The target is an N-acetyltransferase from Crocinitomicaceae.

Target sequence: MDFTIRHYEASDKQGVLAVFDANCPTFFAHEERQYLESYLDNEIEIYAVIEVDGKIVGSGGVNTESTEDGKKGVISWGMIHPDFQGMKLGRKLLEWRIAQLKSIPAVTTIVVRTSQLVAAFYAKKGFVLKHVEADFWAPGFDLYDMELGIER

Starting minibinder: NDDVEEMKEMMEIFKEIMEKSDVKSEELMEKLEELMEKVESEDIDEEQFDKHMQELMGLMAQFFRAVSGGSSGFRSFLQNMDIDFDFSDRSQ

Here is the predicted structure of the unmutated complex.
């Protein structure tokens, strides 16, 4: 499948929101749309869209968090239109996002805050478990703090 | 195959979480059990595996939202969620 990953532009907002809407109610509730709207308006550092035949079918980005030891890269708002899921686009988008973080000199690690249920996915991508906190997200849903080191 | 066995293990863990929960999720449990039966009774190729995995992830997201009540912790979790998990890409 031919696809393009490129930087998000403000004119893409409605296309990204359409991908969010297509993932409702399965992955998101519609009332959570406001958090993505606020992110797109106020919080983007590096964000991308995936295009197939000129149509936005996915999006995702990265942000940075300052620490005592420098900056950590975090994964932000990754989503794929349901009709394009399971076609390895999420993997390609993650690879693109990791490459962007490698271009930021102060960033030495990429972190994800996930659960025990999906930690194996990140482990296959090279992330290493650093911290577990029981029932952090909700009863039965633990925090799995995982990191990927960036080689320069 | 190892990928299908991992998905089955995830489904069993998720089922246990749902059974222990105070939140009543009979519709989601029924959907999970239907998915478990499909996975058990079918020869699963890569495309079917990816579709079943995405359905499983959707059920997990819906249940997590119900249990968390839309708390600030859940909203932070949503920001870190990638929707397209590709477990079939094990060797680079």
């Amino acid at each position: 499948m031919d696809f393009t990953i490129r930087h998000y532009e403000a004119s893409d907002k409605q296309g990204v929101l359409a991908v969010f809407d297509a993932n409702c109610p399965t992955f998101f509730a519609h009332e959570e749309r406001q958090y993505l709207e606020s992110y797109l308006d106020n919080e983007i550092e590096i964000y991308a869209v995936i295009e197939v035949d000129g149509k936005i079918v996915g999006s995702g980005g990265v942000n940075t968090e300052s620490t005592e030891d420098g900056k950590k890269g975090v994964i932000s708002w990754g989503m794929i239109h349901p009709d394009f899921q399971g076609m390895k686009l999420g993997r390609k988008l993650l690879e693109w996002r990791i490459a962007q973080l490698k271009s930021i000199p102060a960033v030495t690690t990429i972190v994800v805050r996930t659960s025990q249920l999906v930690a194996a996915f990140y482990a296959k991508k090279g992330f290493v478990l650093k911290h577990v906190e029981a029932d952090f997200w909700a009863p039965g849903f633990d925090l799995y703090d995982m990191e990927l080191g960036i080689e320069r | 195959n190892d990928d299908v066995e991992e998905m089955k293990e995830m489904m069993e863990i998720f089922k246990e979480i749902m059974e222990k929960s105070d939140v009543k999720s009979e519709e989601l449990m029924e959907k999970l059990e239907e998915l478990m039966e499909k996975v058990e009774s079918e020869d699963i190729d890569e495309e079917q595996f990816d579709k079943h995995m995405q359905e499983l992830m959707g059920l997990m997201a819906q249940f997590f939202r119900a249990v968390s009540g839309g708390s600030s912790g859940f909203r932070s979790f949503l920001q870190n969620m990638d929707i397209d998990f590709d477990f079939s890409d094990r060797s680079q």

Every structure and binding outcome here comes from a computed prediction, not a measurement.

The first variant, R75Y+F77M+Q92R, is a poorer predicted binder than the starting design. In the binder's fourth helix, R75 originally rests against the target's Y35 and F77 against its W137, while Q92 at the tail has no steady partner. The variant cannot be placed reliably on the target, so its contacts offer no explanation.

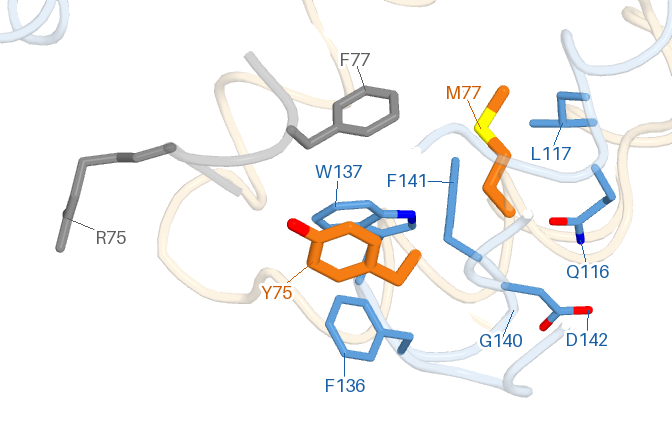
R75Y and F77M overlaid on the earlier pose near target W137 and F141, with old side chains in gray, new ones in orange and target residues in blue. Dashes in these pictures mark polar contacts in a single prediction; the text goes by what most predictions agree on, which may be fewer bonds.

E46L+F64R+F74L also comes out behind the start in the prediction, again without a dependable pose. The swaps remove binder E46, which pairs with target K88, and F74, which touches target E32. They also put a charge where F64 nestles among the target's W137, A138 and F141. That nonpolar patch seems a poor home for arginine, though any of the swaps could be responsible.

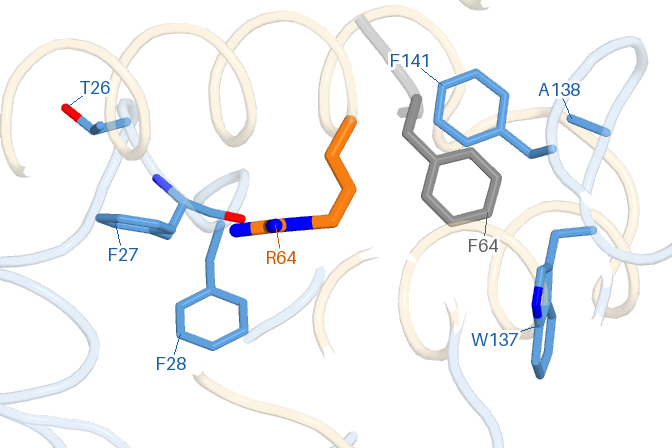
F64R overlaid on the earlier pose, beside target W137, A138 and F141.

I83F alone is predicted to be neutral. In the binder's tail loop, isoleucine touches target N23, F27, F28 and M79 and makes a backbone hydrogen bond with G78. Phenylalanine keeps only F27 and F28, and the binder's M57 and A61 lose touch with F27. Contact between aromatic rings may offset those losses. The starting design remains the current lead.

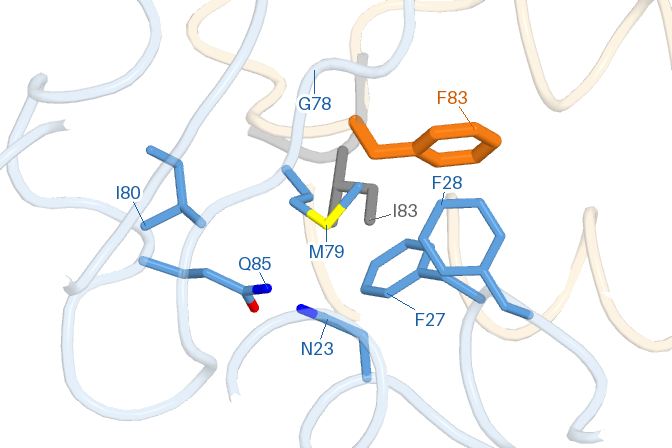
I83F among target N23, F27, F28 and M79.

E6D+M60Q+Q79R is a far better predicted binder. In the first helix, D6 keeps the salt bridge to target K124 and adds contact with F121. In the third, Q60 stays against target L117, reaches F141 and hydrogen-bonds to S115. In the fourth, R79 preserves glutamine's packing and backbone bond with target W77 while adding contact with Y39, a hydrogen bond to N63 and a salt bridge to E43. The gain cannot be divided among the swaps, and all three carry forward as the current lead.

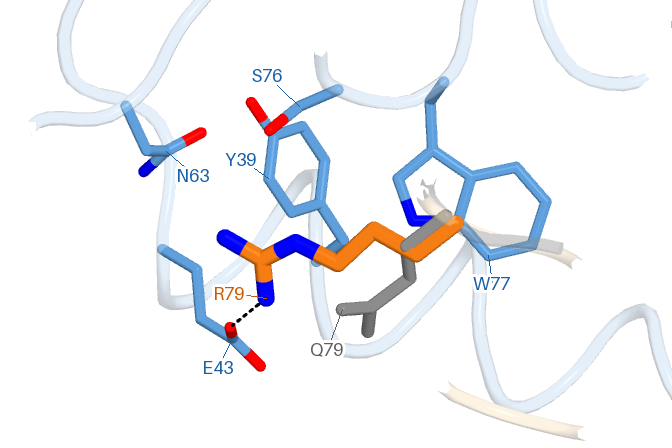
Q79R with target Y39, E43, N63 and W77.

Adding M10E makes little difference to the prediction. The first-helix methionine lies against target L117, V118 and F121. Glutamate keeps L117 and V118 and hydrogen-bonds to the V118 backbone, which may repay the cost of bringing a charge to a greasy surface. The swap is not kept.

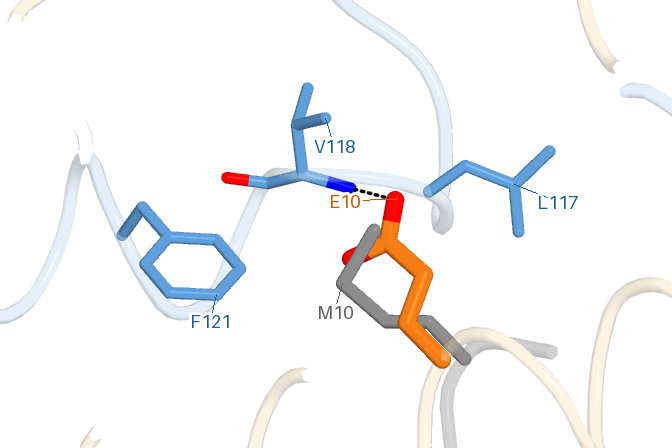
M10E beside target L117, V118 and F121.

R65V is computed to be strongly unfavorable. From the third helix, arginine hydrogen-bonds to the target's F27 backbone, lies along F28 and A29, and forms a salt bridge with E32. Valine makes no steady contact at all, suggesting that this site calls for both reach and a charged, hydrogen-bonding tip.

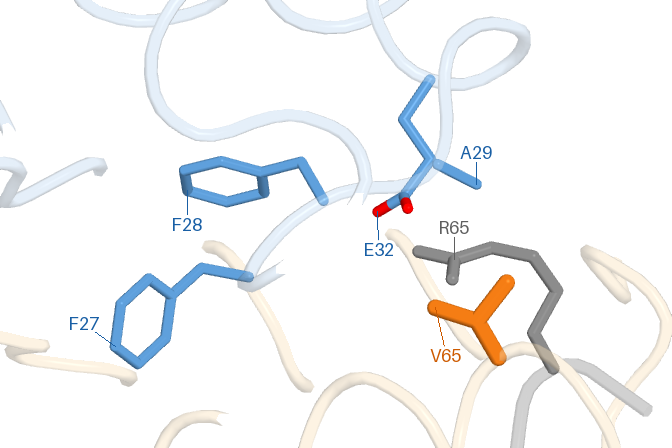
R65V facing target F27, F28, A29 and E32.

R79F+I83Y+D86S is expected to hurt. Binder F79 still touches target W77 but gives up the backbone bond and the links to Y39, E43 and N63. Y83 retains only target F27, and S86 keeps K88 but loses R91. The missing polar bonds are a plausible cause, although no swap is isolated here.

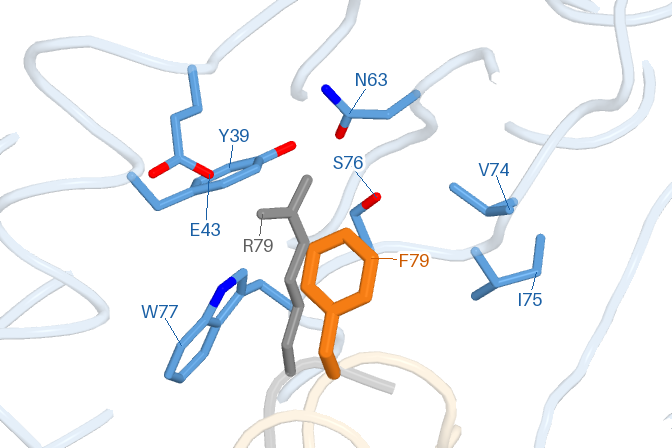
R79F near target Y39, E43, N63 and W77.

On its own, R79N falls far behind in the prediction. Of arginine's interactions, asparagine retains only the packing against target W77. The binder also shifts, and its R65 loses the salt bridge to target E32. Since glutamine, phenylalanine and asparagine all fail to engage the target's E43, position 79 appears to benefit from length and positive charge together.

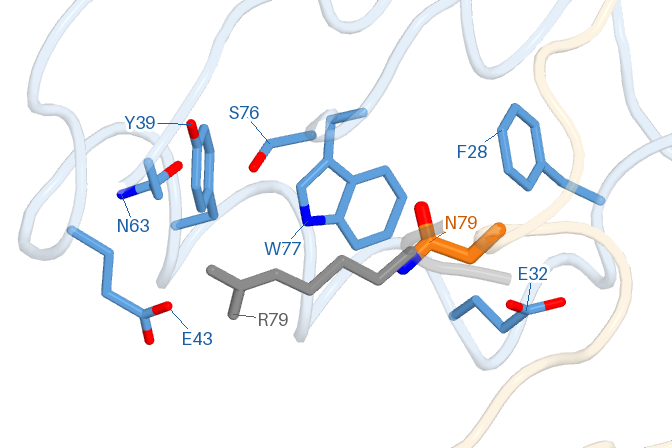
R79N with target E32, Y39, E43 and W77.

I83F, now made on the current lead, is predicted to be highly beneficial. This time the ring keeps target N23, F27 and M79 and the backbone bond to G78, trading F28 for Q85. Nearby, binder F74, L78 and N80 gain contact with target E32, W77 and R113, respectively. The same swap was neutral in the starting design, so its value depends on the background, perhaps because R79 steadies the neighboring chain. This variant becomes the current lead.

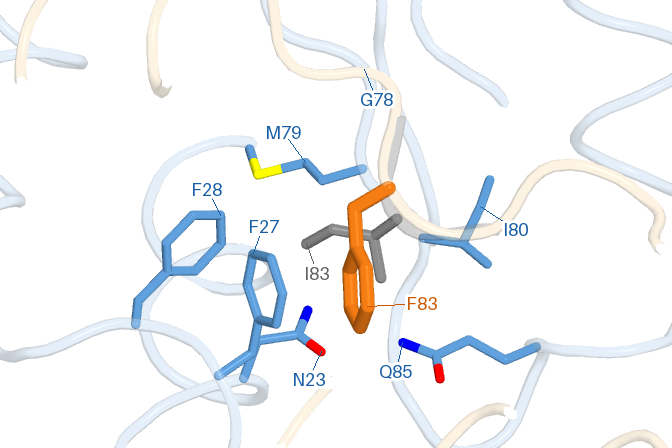
I83F surrounded by target N23, F27, G78, M79 and Q85.

E46Q+M57L+D84E is a much poorer predicted binder. Position 46 has no steady contact before or after, while L57 in the third helix holds target F27 but loses V118. In the loop, E84 adds target G78, G90, L93 and a salt bridge to R97, as its neighbor F83 loses Q85. Extra contacts evidently do not guarantee a better prediction, and the culprit is unclear.

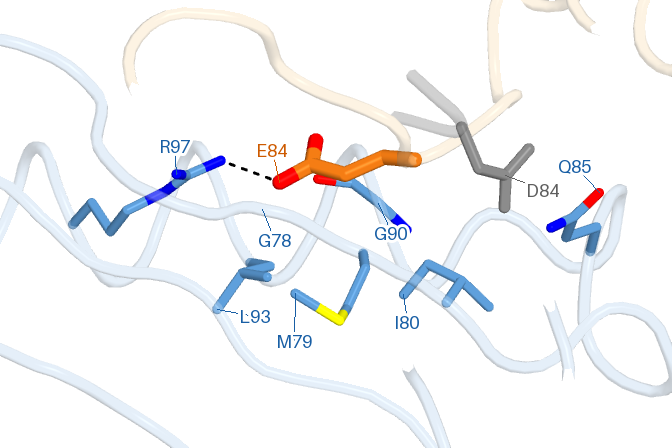
D84E near target I80, G90, L93 and R97.

The prediction for F14Y+D84Q+S88Y is strongly deleterious, and the binder adopts a different pose. Position 14 loses its faint contact with target L117, and position 84 leaves I80. Where S88 only grazed target K88, tyrosine settles against G78 and M79. It may be competing for the surface that binder F83 uses in the current lead.

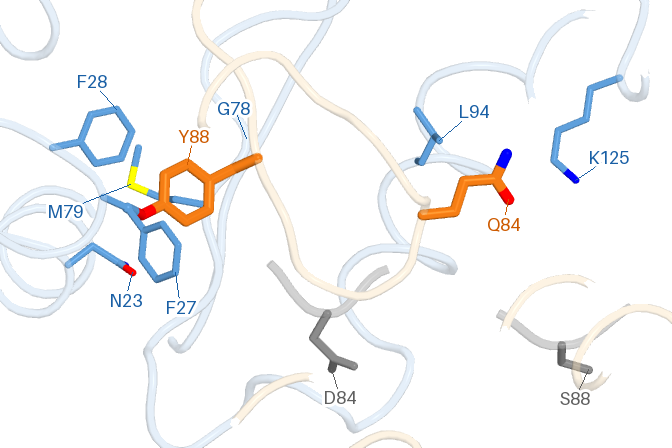
D84Q and S88Y, with the old binder overlaid on the new pose, near target F27, G78 and M79.

I17N+F64W+F83W comes out far behind in the prediction. Binder I17 covers target L117, G140 and F141 from the first helix, whereas asparagine merely brushes Q116. W64 leaves target W137 and A138 for the patch I17 vacated. W83 keeps target F27 and the G78 bond but exchanges N23, M79 and Q85 for F28. With several hydrophobic sites altered at once, either polarity or bulk could be to blame.

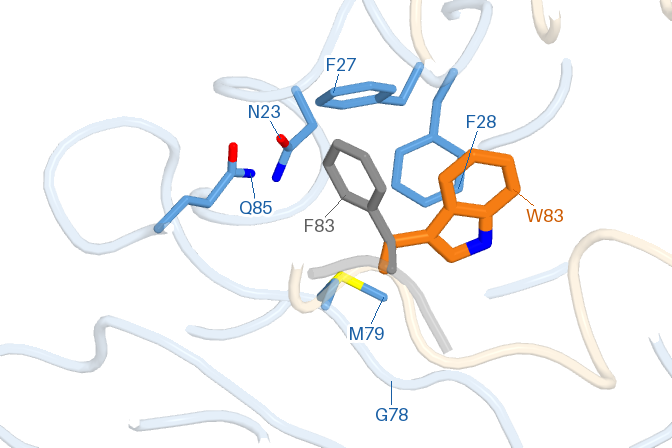
F83W among target N23, F27, F28, M79 and Q85.

The single swap F49H is expected to hurt considerably. The third-helix phenylalanine only skims target F121, and histidine actually sits against it more steadily, so the direct contacts do not explain the result. Farther away, binder L78, N80 and M81 lose target W77, W137 and F27, respectively. One possibility is that F49 supports the binder's own fold.

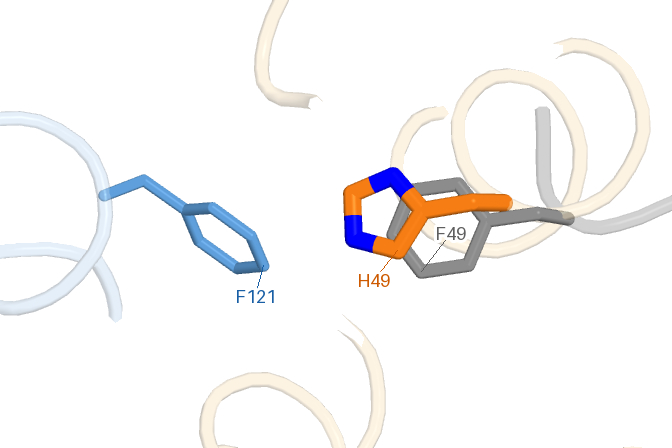
F49H next to target F121.

M53Q+R65G+D89S is computed to be very unfavorable and yields no trustworthy pose. In the current lead, M53 touches target F121, R65 engages F27, A29 and E32, and D89 has no regular partner. Given R65V, losing the arginine is a likely contributor, and glycine may also weaken the helix.

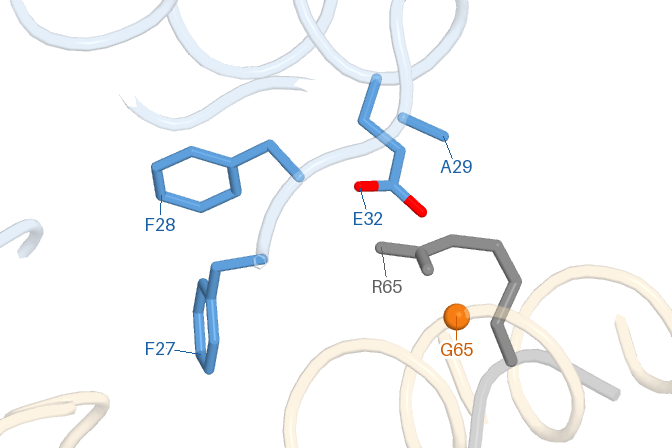
R65G overlaid on the earlier pose, by target F27, F28, A29 and E32.

With M81Q, the design becomes a far poorer predicted binder. This loop methionine sits among the target's aromatic F27, F28 and W77, while its backbone bonds to W77 and G78. Glutamine keeps the G78 bond but turns to hydrogen-bond with target T114 and the R113 backbone. Those bonds apparently cannot replace a flexible, nonpolar side chain in the aromatic cluster.

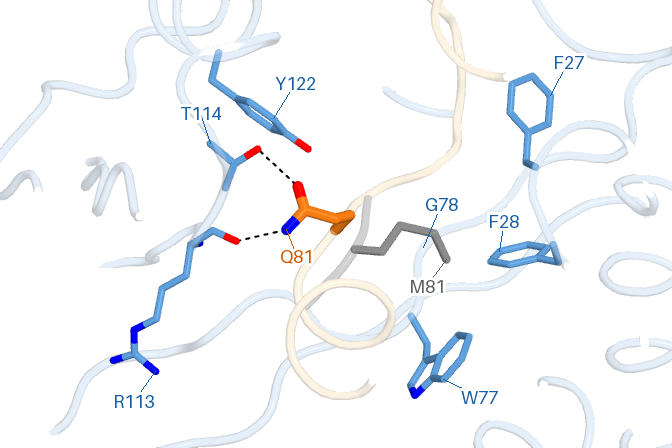
M81Q with target F27, F28, W77, R113 and T114.

E46A+F64L+R90Y comes out level in the prediction. Position 46 still has no steady partner, and position 90 trades a glancing contact with target R91 for one with K88. L64 meets the same target W137, A138 and F141 as phenylalanine, suggesting that this patch accepts a suitably sized hydrophobic group without a ring. The current lead stays.

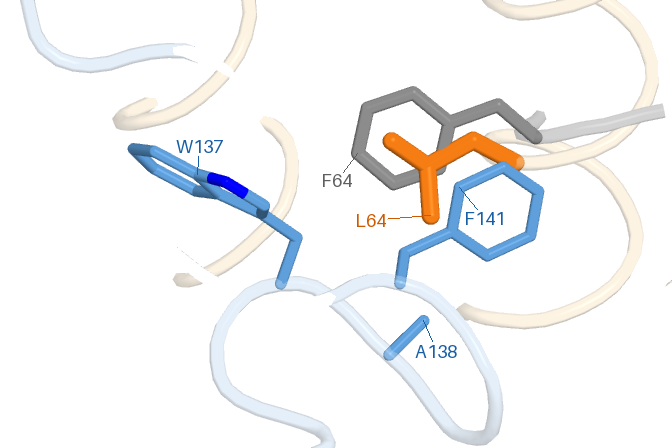
F64L against target W137, A138 and F141.

D6E+F63I+F74L is predicted to be strongly deleterious, with a changed pose. Binder E6 keeps target F121 but pairs with R91 instead of K124. I63 loses the contact phenylalanine made with target F141, and L74 moves from E32 to A138 and F141. These new partners may reflect the overall rearrangement more than any one side chain's preference.

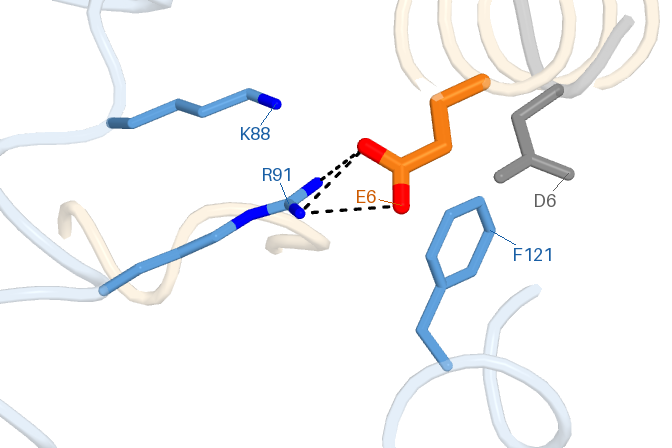
D6E, with the old binder overlaid on the new pose, near target K88, R91 and F121.

F74Y is computed to be neutral and is not kept. Either ring rests against target E32 from the binder's fourth helix, so the added hydroxyl seems to be tolerated without contributing anything new.

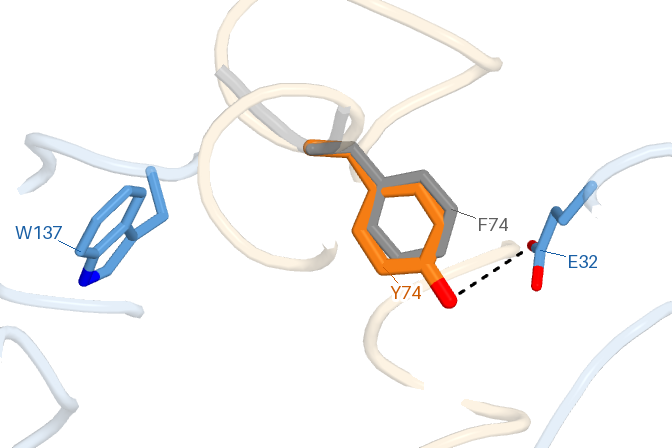
F74Y near target E32 and W137.

The best design overall is E6D+M60Q+Q79R+I83F, a far better predicted binder than the start, with a confidently modelled interface.

Final sequence: NDDVEDMKEMMEIFKEIMEKSDVKSEELMEKLEELMEKVESEDIDEEQFDKHMQELMGLQAQFFRAVSGGSSGFRSFLRNMDFDFDFSDRSQ

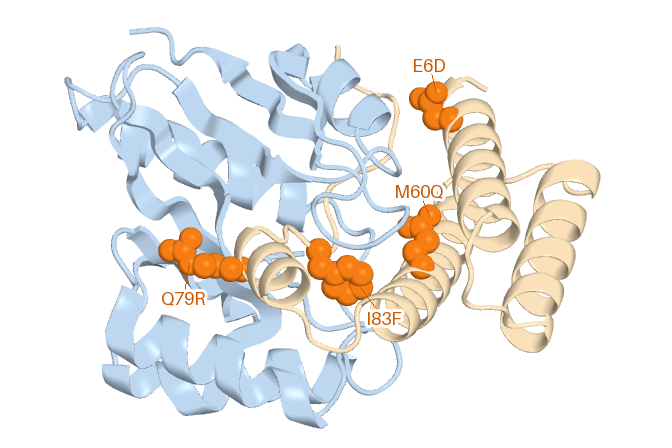
The final complex, with the target in pale blue, the binder in pale orange and side chains that differ from the start as orange spheres.

Against this target, the predictions favor long, positively charged side chains at binder positions 65 and 79, where arginines reach target E32 and E43. They also favor a loop that bonds to the backbone of target W77 and G78, with a nonpolar methionine at 81 among F27, F28 and W77. Phenylalanine is favored at 83, though its benefit appears only with D6, Q60 and R79 in place.

Around these, the modelled interface relies on hydrophobic binder residues such as I17, F63 and F64 to cover the target's W137 to F141 stretch, while acidic D3 and D6 pair with target K124. Binder F49 is worth keeping despite its slight contact. There appears to be room for glutamate at 10, leucine at 64 and tyrosine at 74.

The clearest things to avoid are short, uncharged residues at 65 or 79 and polar replacements at 49 or 81. Arginine or tryptophan at 64, larger rings at 83, leucine at 74 and longer side chains at 84 also look risky, but the predictions disfavor them only in combination with other swaps.